# A nanobody against 2-deoxyglucose-6-phosphate phosphatase

The target is a bacterial 2-deoxyglucose-6-phosphate phosphatase.

Target sequence: MIKNVIFDMDGVLVDSEDAITLAALEALHGFGVDARYEDFKQFTGMGEDMFVGGVARLHGHEFLTQMKDKAYEIYVSKADERVRVFPHAKRVLSSLASHGYGLALASAADAVKVKANIACIGVQEDIFAALVTGSDVERKKPDPEIFLAAAAKAGFDPCVCAVVEDAVSGVMAAKAAGMRCVAVTTSFSARQLEEAGADRVIDGIGRLEETLKELDACEH

Starting nanobody: QLQLVESGGGLVQPGGSLRLSCAASGFTVNDYAMAWVRQPHGKGLEYIATIIRGVDYAWYSDSVKGRFTISRDNAKNTLYLQMNSLKPEDTAMYYCARLAQGTNRRTIDYKGQGTQVTVSS

Predicted starting complex, target first:
């Protein structure tokens, strides 16, 4: 029986790709790096050091941590206008919590970005029994570490956890953690997510609670 | 009967080390999430480390991360806490705890009697 839900942030609850790309672009321009919006696409999903630093290096500049710091400053200041919250995000989180599910958030992003995104969704941070960010873990998806870390911090048992993910590597990480996985088709096709091991694939989180109950019914 | 018996506490100088043990009976330690919690004199309980059910992945609070290590020995049904680089602020009663299953937040199900750790020059 599923009792706990661990959410990925990006591609599941918010779409922040444009917001972080604009912030990184503006930050790099402030350091004299003549970067273009299109340069960032090849570094998507590789972490913010590589996202910012990879583009800086493409243009002959060394990565400076101040570049990332500036990008986060811009991201936070513009989050209300640039971050897109997926339909139903606040309602689904609130409904699951009110129905007795324990919730956690596991995001490869840094804490400053995660907290800005939670504010954009409009829920209180403490709706989550645990927040795990990129700085809390050493290994990246498809390694299961980030989901195991969320479970350890929240006091969840992996065998009653469902992970909500949008990416093939995230689905693989969830299954390696011994958890169920409900995937959303915001980034990859249903077939790709099924082949990665997703227990269910849905078009968006609007049907999440119903899907969790369907998974429980199949276990009898 | 469920029982958690902590041992290994004592007086130690700053920078020293101690290893706490928690012998469990009446249940299998590997079947539960387990924790070490501590209570400084006159203060509330603080979770310092948890280890998840059946997997050796552990969470540590910021106050102890890098200095303390939680582990278990399934053959002895025993939980451990290796404490290195001890500081005066680590002075507390240390408890072994079993966490309740299926809760929406980490919740202590059963806690032992505790063992005192005192770090003093």
């Amino acid at each position: 029986m599923i009792k706990n839900v661990i959410f990925d942030m990006d591609g599941v609850l918010v779409d922040s790709e444009d917001a972080i790309t604009l912030a990184a672009l503006e930050a790099l321009h402030g350091f004299g790096v003549d970067a273009r919006y299109e340069d960032f696409k090849q570094f998507t999903g590789m972490g913010e050091d590589m996202f910012v630093g990879g583009v800086a290096r493409l243009h002959g500049h060394e990565f400076l941590t101040q570049m990332k710091d500036k990008a986060y400053e811009i991201y936070v200041s513009k989050a209300d206008e640039r971050v897109r919250v997926f339909p139903h995000a606040k309602r689904v989180l609130s409904s699951l919590a009110s129905h007795g599910y324990g919730l956690a958030l596991a995001s490869a992003a840094d804490a400053v970005k995660v907290k800005a995104n939670i504010a954009c969704i409009g829920v209180q941070e403490d709706i989550f029994a645990a927040l795990v960010t990129g700085s809390d873990v050493e290994r990246k998806k498809p390694d299961p570490e980030i989901f195991l870390a969320a479970a350890a911090k929240a006091g969840f048992d992996p065998c009653v956890c469902a992970v909500v993910e949008d990416a093939v590597s995230g689905v693989m990480a969830a299954k390696a953690a011994g958890m169920r996985c409900v995937a959303v088709t915001t980034s990859f096709s249903a077939r790709q997510l099924e082949e990665a091991g997703a227990d269910r694939v849905i078009d968006g989180i609007g049907r999440l609670e119903e899907t969790l109950k369907e998974l429980d019914a199949c276990e009898h | 009967q469920l029982q958690l018996v902590e041992s290994g506490g004592g007086l130690v100088q700053p920078g020293g080390s101690l290893r706490l043990s928690c012998a469990a009976s009446g249940f299998t330690v590997n079947d539960y999430a387990m924790a070490w919690v501590r209570q400084p004199h006159g203060k509330g309980l603080e979770y310092i480390a948890t280890i998840i059910r059946g997997v050796d992945y552990a969470w540590y609070s910021d106050s102890v991360k890098g200095r303390f290590t939680i582990s278990r020995d399934n053959a002895k049904n025993t939980l451990y806490l290796q404490m290195n680089s001890l500081k005066p602020e680590d002075t507390a009663m240390y408890y072994c705890a079993r966490l309740a299953q299926g809760t929406n937040r980490r919740t202590i199900d059963y806690k032992g009697q505790g063992t005192q750790v005192t770090v003093s020059s």

All structures and binding outcomes here are computed predictions, and none has been measured.

## Binder R53, R105 and their surroundings

The first mutant, R53K+R105K, is predicted to be strongly deleterious relative to the starting design. Binder R53 initially forms a salt bridge with target D157, while binder R105 lies against target A129 and hydrogen-bonds to the backbone of D126 and F128. With the lysines, no reliable binding mode emerges. Charge is conserved, so arginine's reach or branched hydrogen-bonding group may matter at one or both positions.

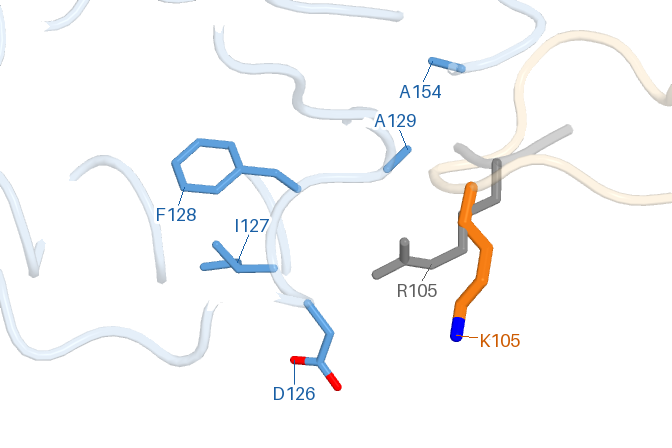
R105K near target D126, F128 and A129, with the old side chain gray, the new one orange and target residues blue. These views use one predicted model apiece and draw its polar contacts as dashes; the description keeps to bonds found in a majority of the models.

The calculation strongly disfavors G102Q+N104F. Binder G102 only grazes target K3, and binder N104 brushes a patch including target N4, Y101 and F156. The mutant cannot be placed with confidence. Its larger side chains may not fit, or the loop may need glycine's flexibility, but such faint contacts do not settle the cause.

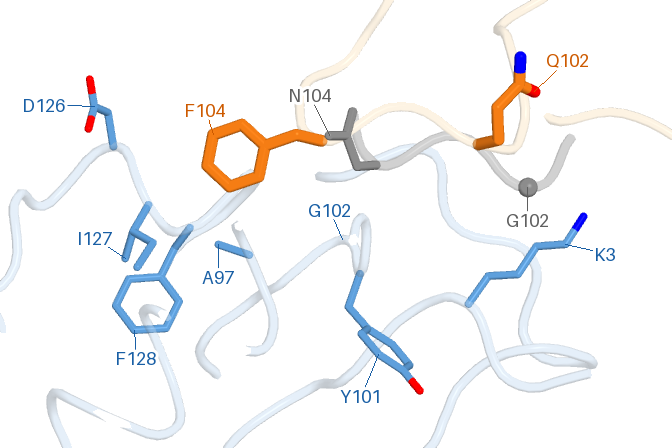
G102Q+N104F near target K3, Y101 and D126 to F128.

Y57R+R105D is predicted to be highly deleterious. Binder Y57 hydrogen-bonds to target E145 and rests on L148, A149 and A152, a nonpolar helix face that probably suits a ring better than arginine. Aspartate at binder 105 cannot donate the side-chain hydrogen bonds that arginine offers. Either change could explain why the mutant's position becomes uncertain.

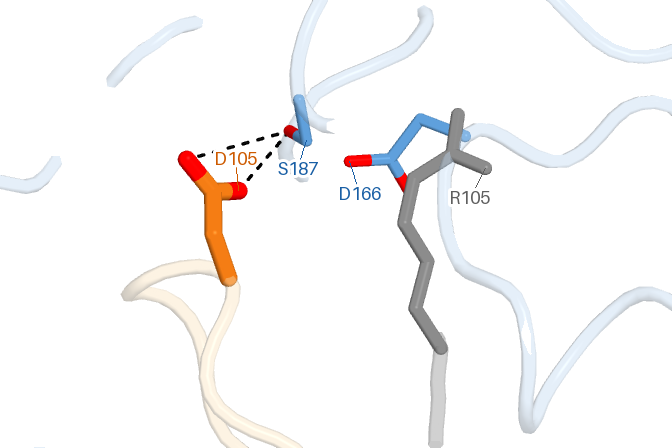
R105D near target D166 and S187, with the earlier binder superimposed on the mutant's pose.

I52V+R106E is heavily disfavored. Binder I52 contacts target L148 and A152, and binder R106 hydrogen-bonds to the target backbone at K153 and A154. Valine shortens a hydrophobic side chain while glutamate reverses a charge. No dependable complex results, and this pairing cannot apportion the blame.

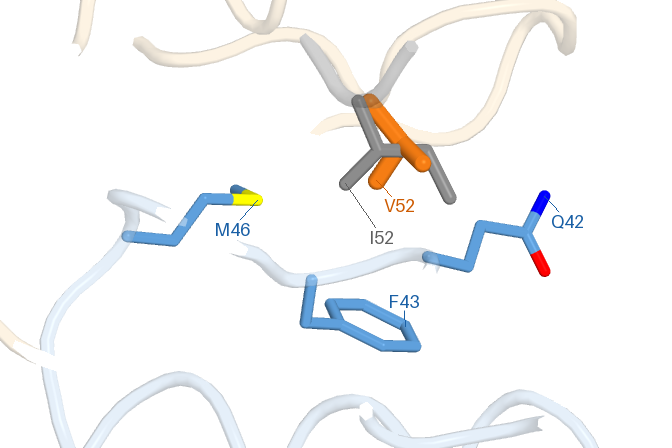
I52V near target Q42, F43 and M46, with the earlier binder overlaid on the mutant's pose.

For R53Q+L99Y, the prediction is strongly deleterious. Neutral glutamine cannot keep the salt bridge to target D157, and tyrosine adds bulk where binder L99 only skims target G155. Lost attraction or crowding might account for the lack of a credible pose. The starting design remains the running best.

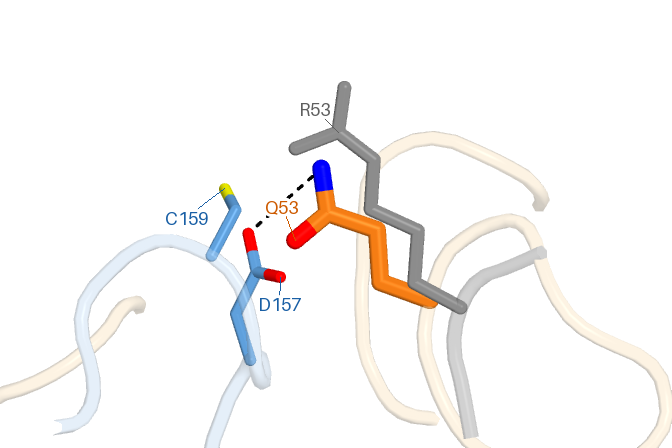
R53Q beside target D157 and C159.

## The nonpolar patch around target L148 and P158

I52L+V55I is predicted to be beneficial and becomes the running best. Binder L52 retains the contacts with target L148 and A152 and extends to A151 and P158. Binder V55 hardly reaches target L148, whereas I55 sits against P158. Leucine moves the side-chain branch outward and isoleucine adds a carbon, so together they plausibly cover this nonpolar surface more fully. Neither mutation is tested alone, so the credit belongs to the pair.

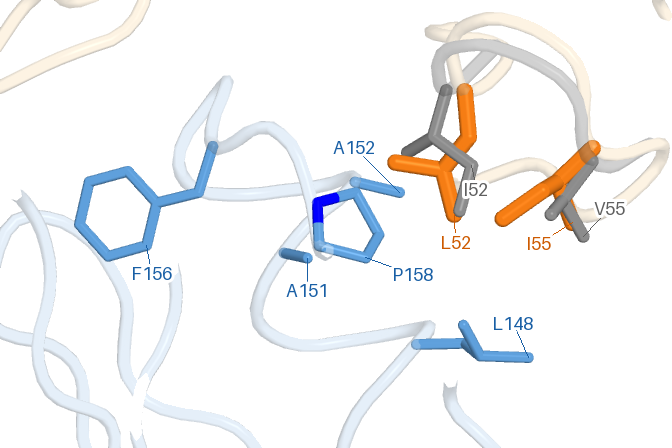
I52L+V55I with target L148, A151, A152 and P158.

## The binder loop at positions 103 to 106

R105W, made on this new background, is strongly disfavored by the calculation. Arginine's hydrogen bonds to the backbone of target D126 and F128 and its contact with A129 give way to an ill-defined complex. Tryptophan offers ample surface, but its rigid ring and lone NH probably cannot reproduce arginine's polar contacts. Here the penalty traces to position 105 alone.

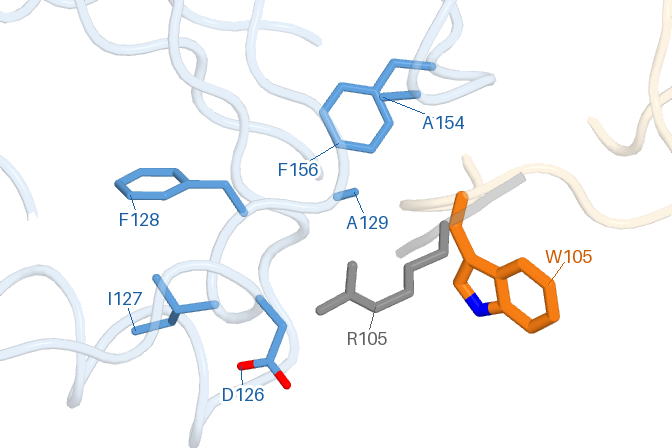
R105W among target D126, F128, A129 and F156.

The calculation favors T103A, which is carried forward in the running best. The backbone of binder T103 hydrogen-bonds to target N4 in the starting design, but just before this mutation the residue only brushes target N4 and F156. Alanine does the same, so the contacts do not explain the gain. One possibility is that removing a β-branched side chain eases the loop's conformation.

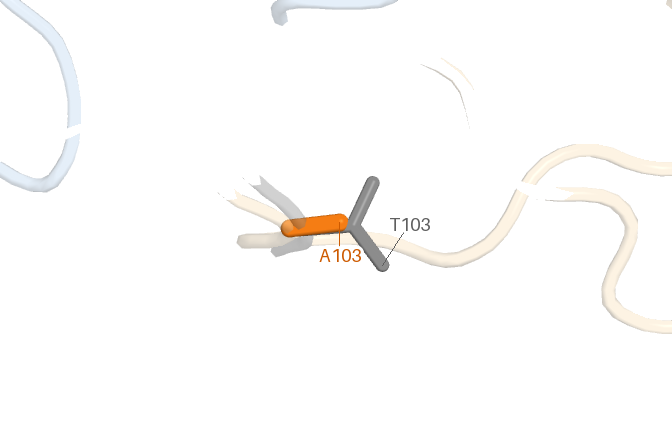
T103A, with no target residue near enough to be drawn.

R106E alone is predicted to be severely deleterious. Binder R106 hydrogen-bonds to the backbone of target K153, and its own backbone pairs with that of A154. These target residues end a helix, where exposed carbonyl oxygens generally suit a positive group better than a carboxylate. That mismatch may be why the mutant finds no convincing placement, and it could also suffice to explain I52V+R106E.

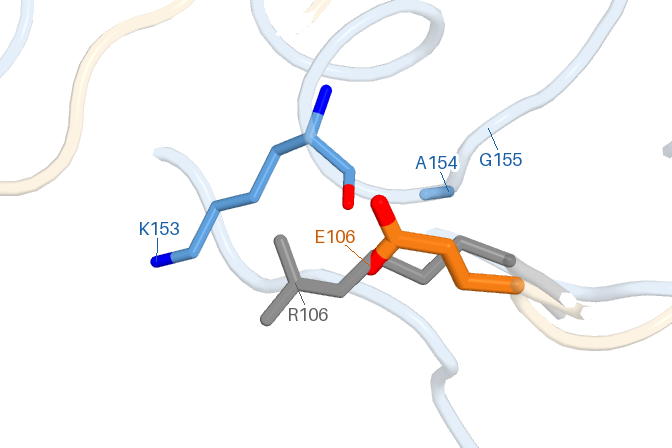
R106E beside target K153, A154 and G155.

T50V+R105W is strongly disfavored. In the running best, binder T50 hydrogen-bonds to the backbone of target A152, while binder R105 holds the backbone of target D126 and touches A129. Valine lacks threonine's hydroxyl, and the mutant has no trustworthy pose. Because R105W is heavily penalized by itself, little can be inferred about T50V.

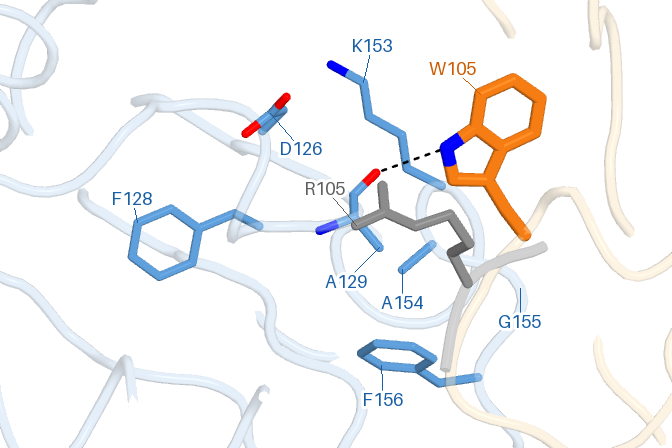
R105W in the double mutant, near target D126, F128, A129 and K153 to F156.

## Binder aromatics along the target helix

W59Y+R106I is predicted to be strongly deleterious, although the complex remains well defined. Binder Y59 keeps tryptophan's contacts with target A152 and K153, adding contact with A149 and a hydrogen bond to K153. Binder I106 preserves the backbone pairing with target A154 and touches G155, but loses the bond to the K153 backbone. Elsewhere, binder T50 trades its hydrogen bond to target A152 for simple packing, and binder Y57 loses its bond to target E145. The new contacts apparently fail to offset these losses.

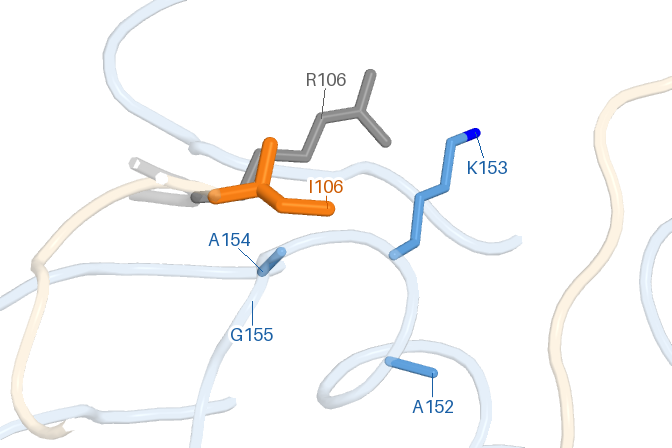
R106I alongside target A152 to G155.

The calculation heavily disfavors Y57F+R105S. Binder F57 keeps the ring's packing against the target helix but has no hydroxyl to bond with E145. The short binder S105 loses the bond to target D126 and scarcely reaches A129. Binder A103 and N104 gain hydrogen bonds to target N4 and G100, respectively, and binder R106 gains packing against target K153. These seem insufficient to replace the tyrosine hydroxyl, the arginine or both.

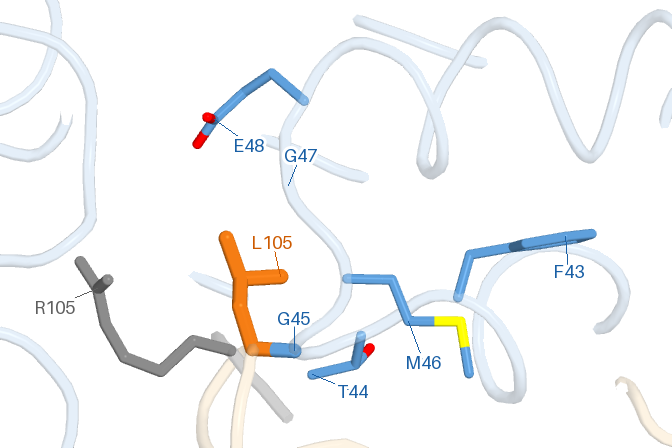
Y57F facing target E145, L148, A149 and A152.

Y57V+R105L is predicted to be highly deleterious. Valine cannot match tyrosine's coverage of the target helix or its hydrogen bond to E145. Leucine might still touch target A129, but its side chain has no donor for the D126 backbone. With both positions made nonpolar, no clear binding arrangement is found.

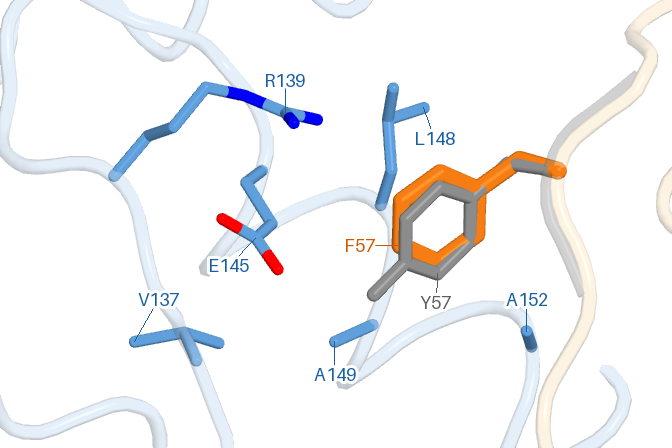
R105L near target F43 to E48, with the earlier binder superimposed on the mutant's pose.

W59P+A100R is strongly disfavored. Proline removes the broad ring that rests on target A152 and K153 and may distort the binder's backbone. Arginine introduces bulk and charge where binder A100 lightly touches target G155. The resulting placement is too uncertain to distinguish these explanations.

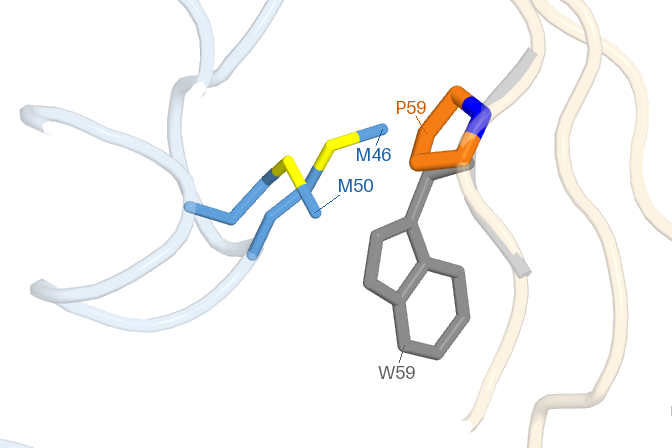
W59P near target M46 and M50, with the earlier binder overlaid on the mutant's pose.

## The whole interface

The best design overall is I52L+V55I+T103A. The calculation strongly favors it over the start, and its interface is modelled with confidence.

Final sequence: QLQLVESGGGLVQPGGSLRLSCAASGFTVNDYAMAWVRQPHGKGLEYIATILRGIDYAWYSDSVKGRFTISRDNAKNTLYLQMNSLKPEDTAMYYCARLAQGANRRTIDYKGQGTQVTVSS

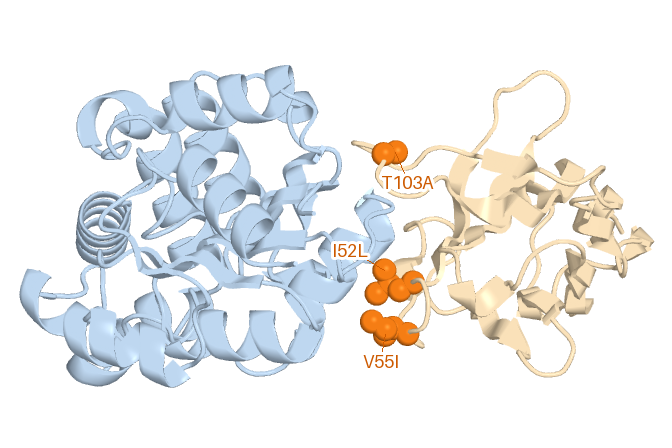
The final complex, with the target pale blue, the binder pale orange and the side chains of I52L+V55I+T103A as orange spheres.

The predictions favor a binder that combines nonpolar coverage with hydrogen bonds to exposed target backbone. Binder L52 and I55 together supply aliphatic surface for target L148, A151, A152 and P158. Binder Y57 and W59 lay aromatic rings along the target helix, with the tyrosine hydroxyl reaching E145. At binder 103, alanine is preferred to threonine.

The clearest polar preferences are for arginine at binder 105 and 106, directed at the target backbone of D126 and of K153 and A154, respectively. Binder T50 and K65 also bond to target backbone, at A152 and D136, and binder R53 lies against target D157 without its initial salt bridge, though the individual importance of these three is untested.

The predictions argue most directly against tryptophan at binder 105 and glutamate at 106. Less certainly, because the evidence comes from paired mutations, they discourage shortening the interface arginines, removing the rings at binder 57 and 59, or adding bulk at binder 99, 100, 102 and 104.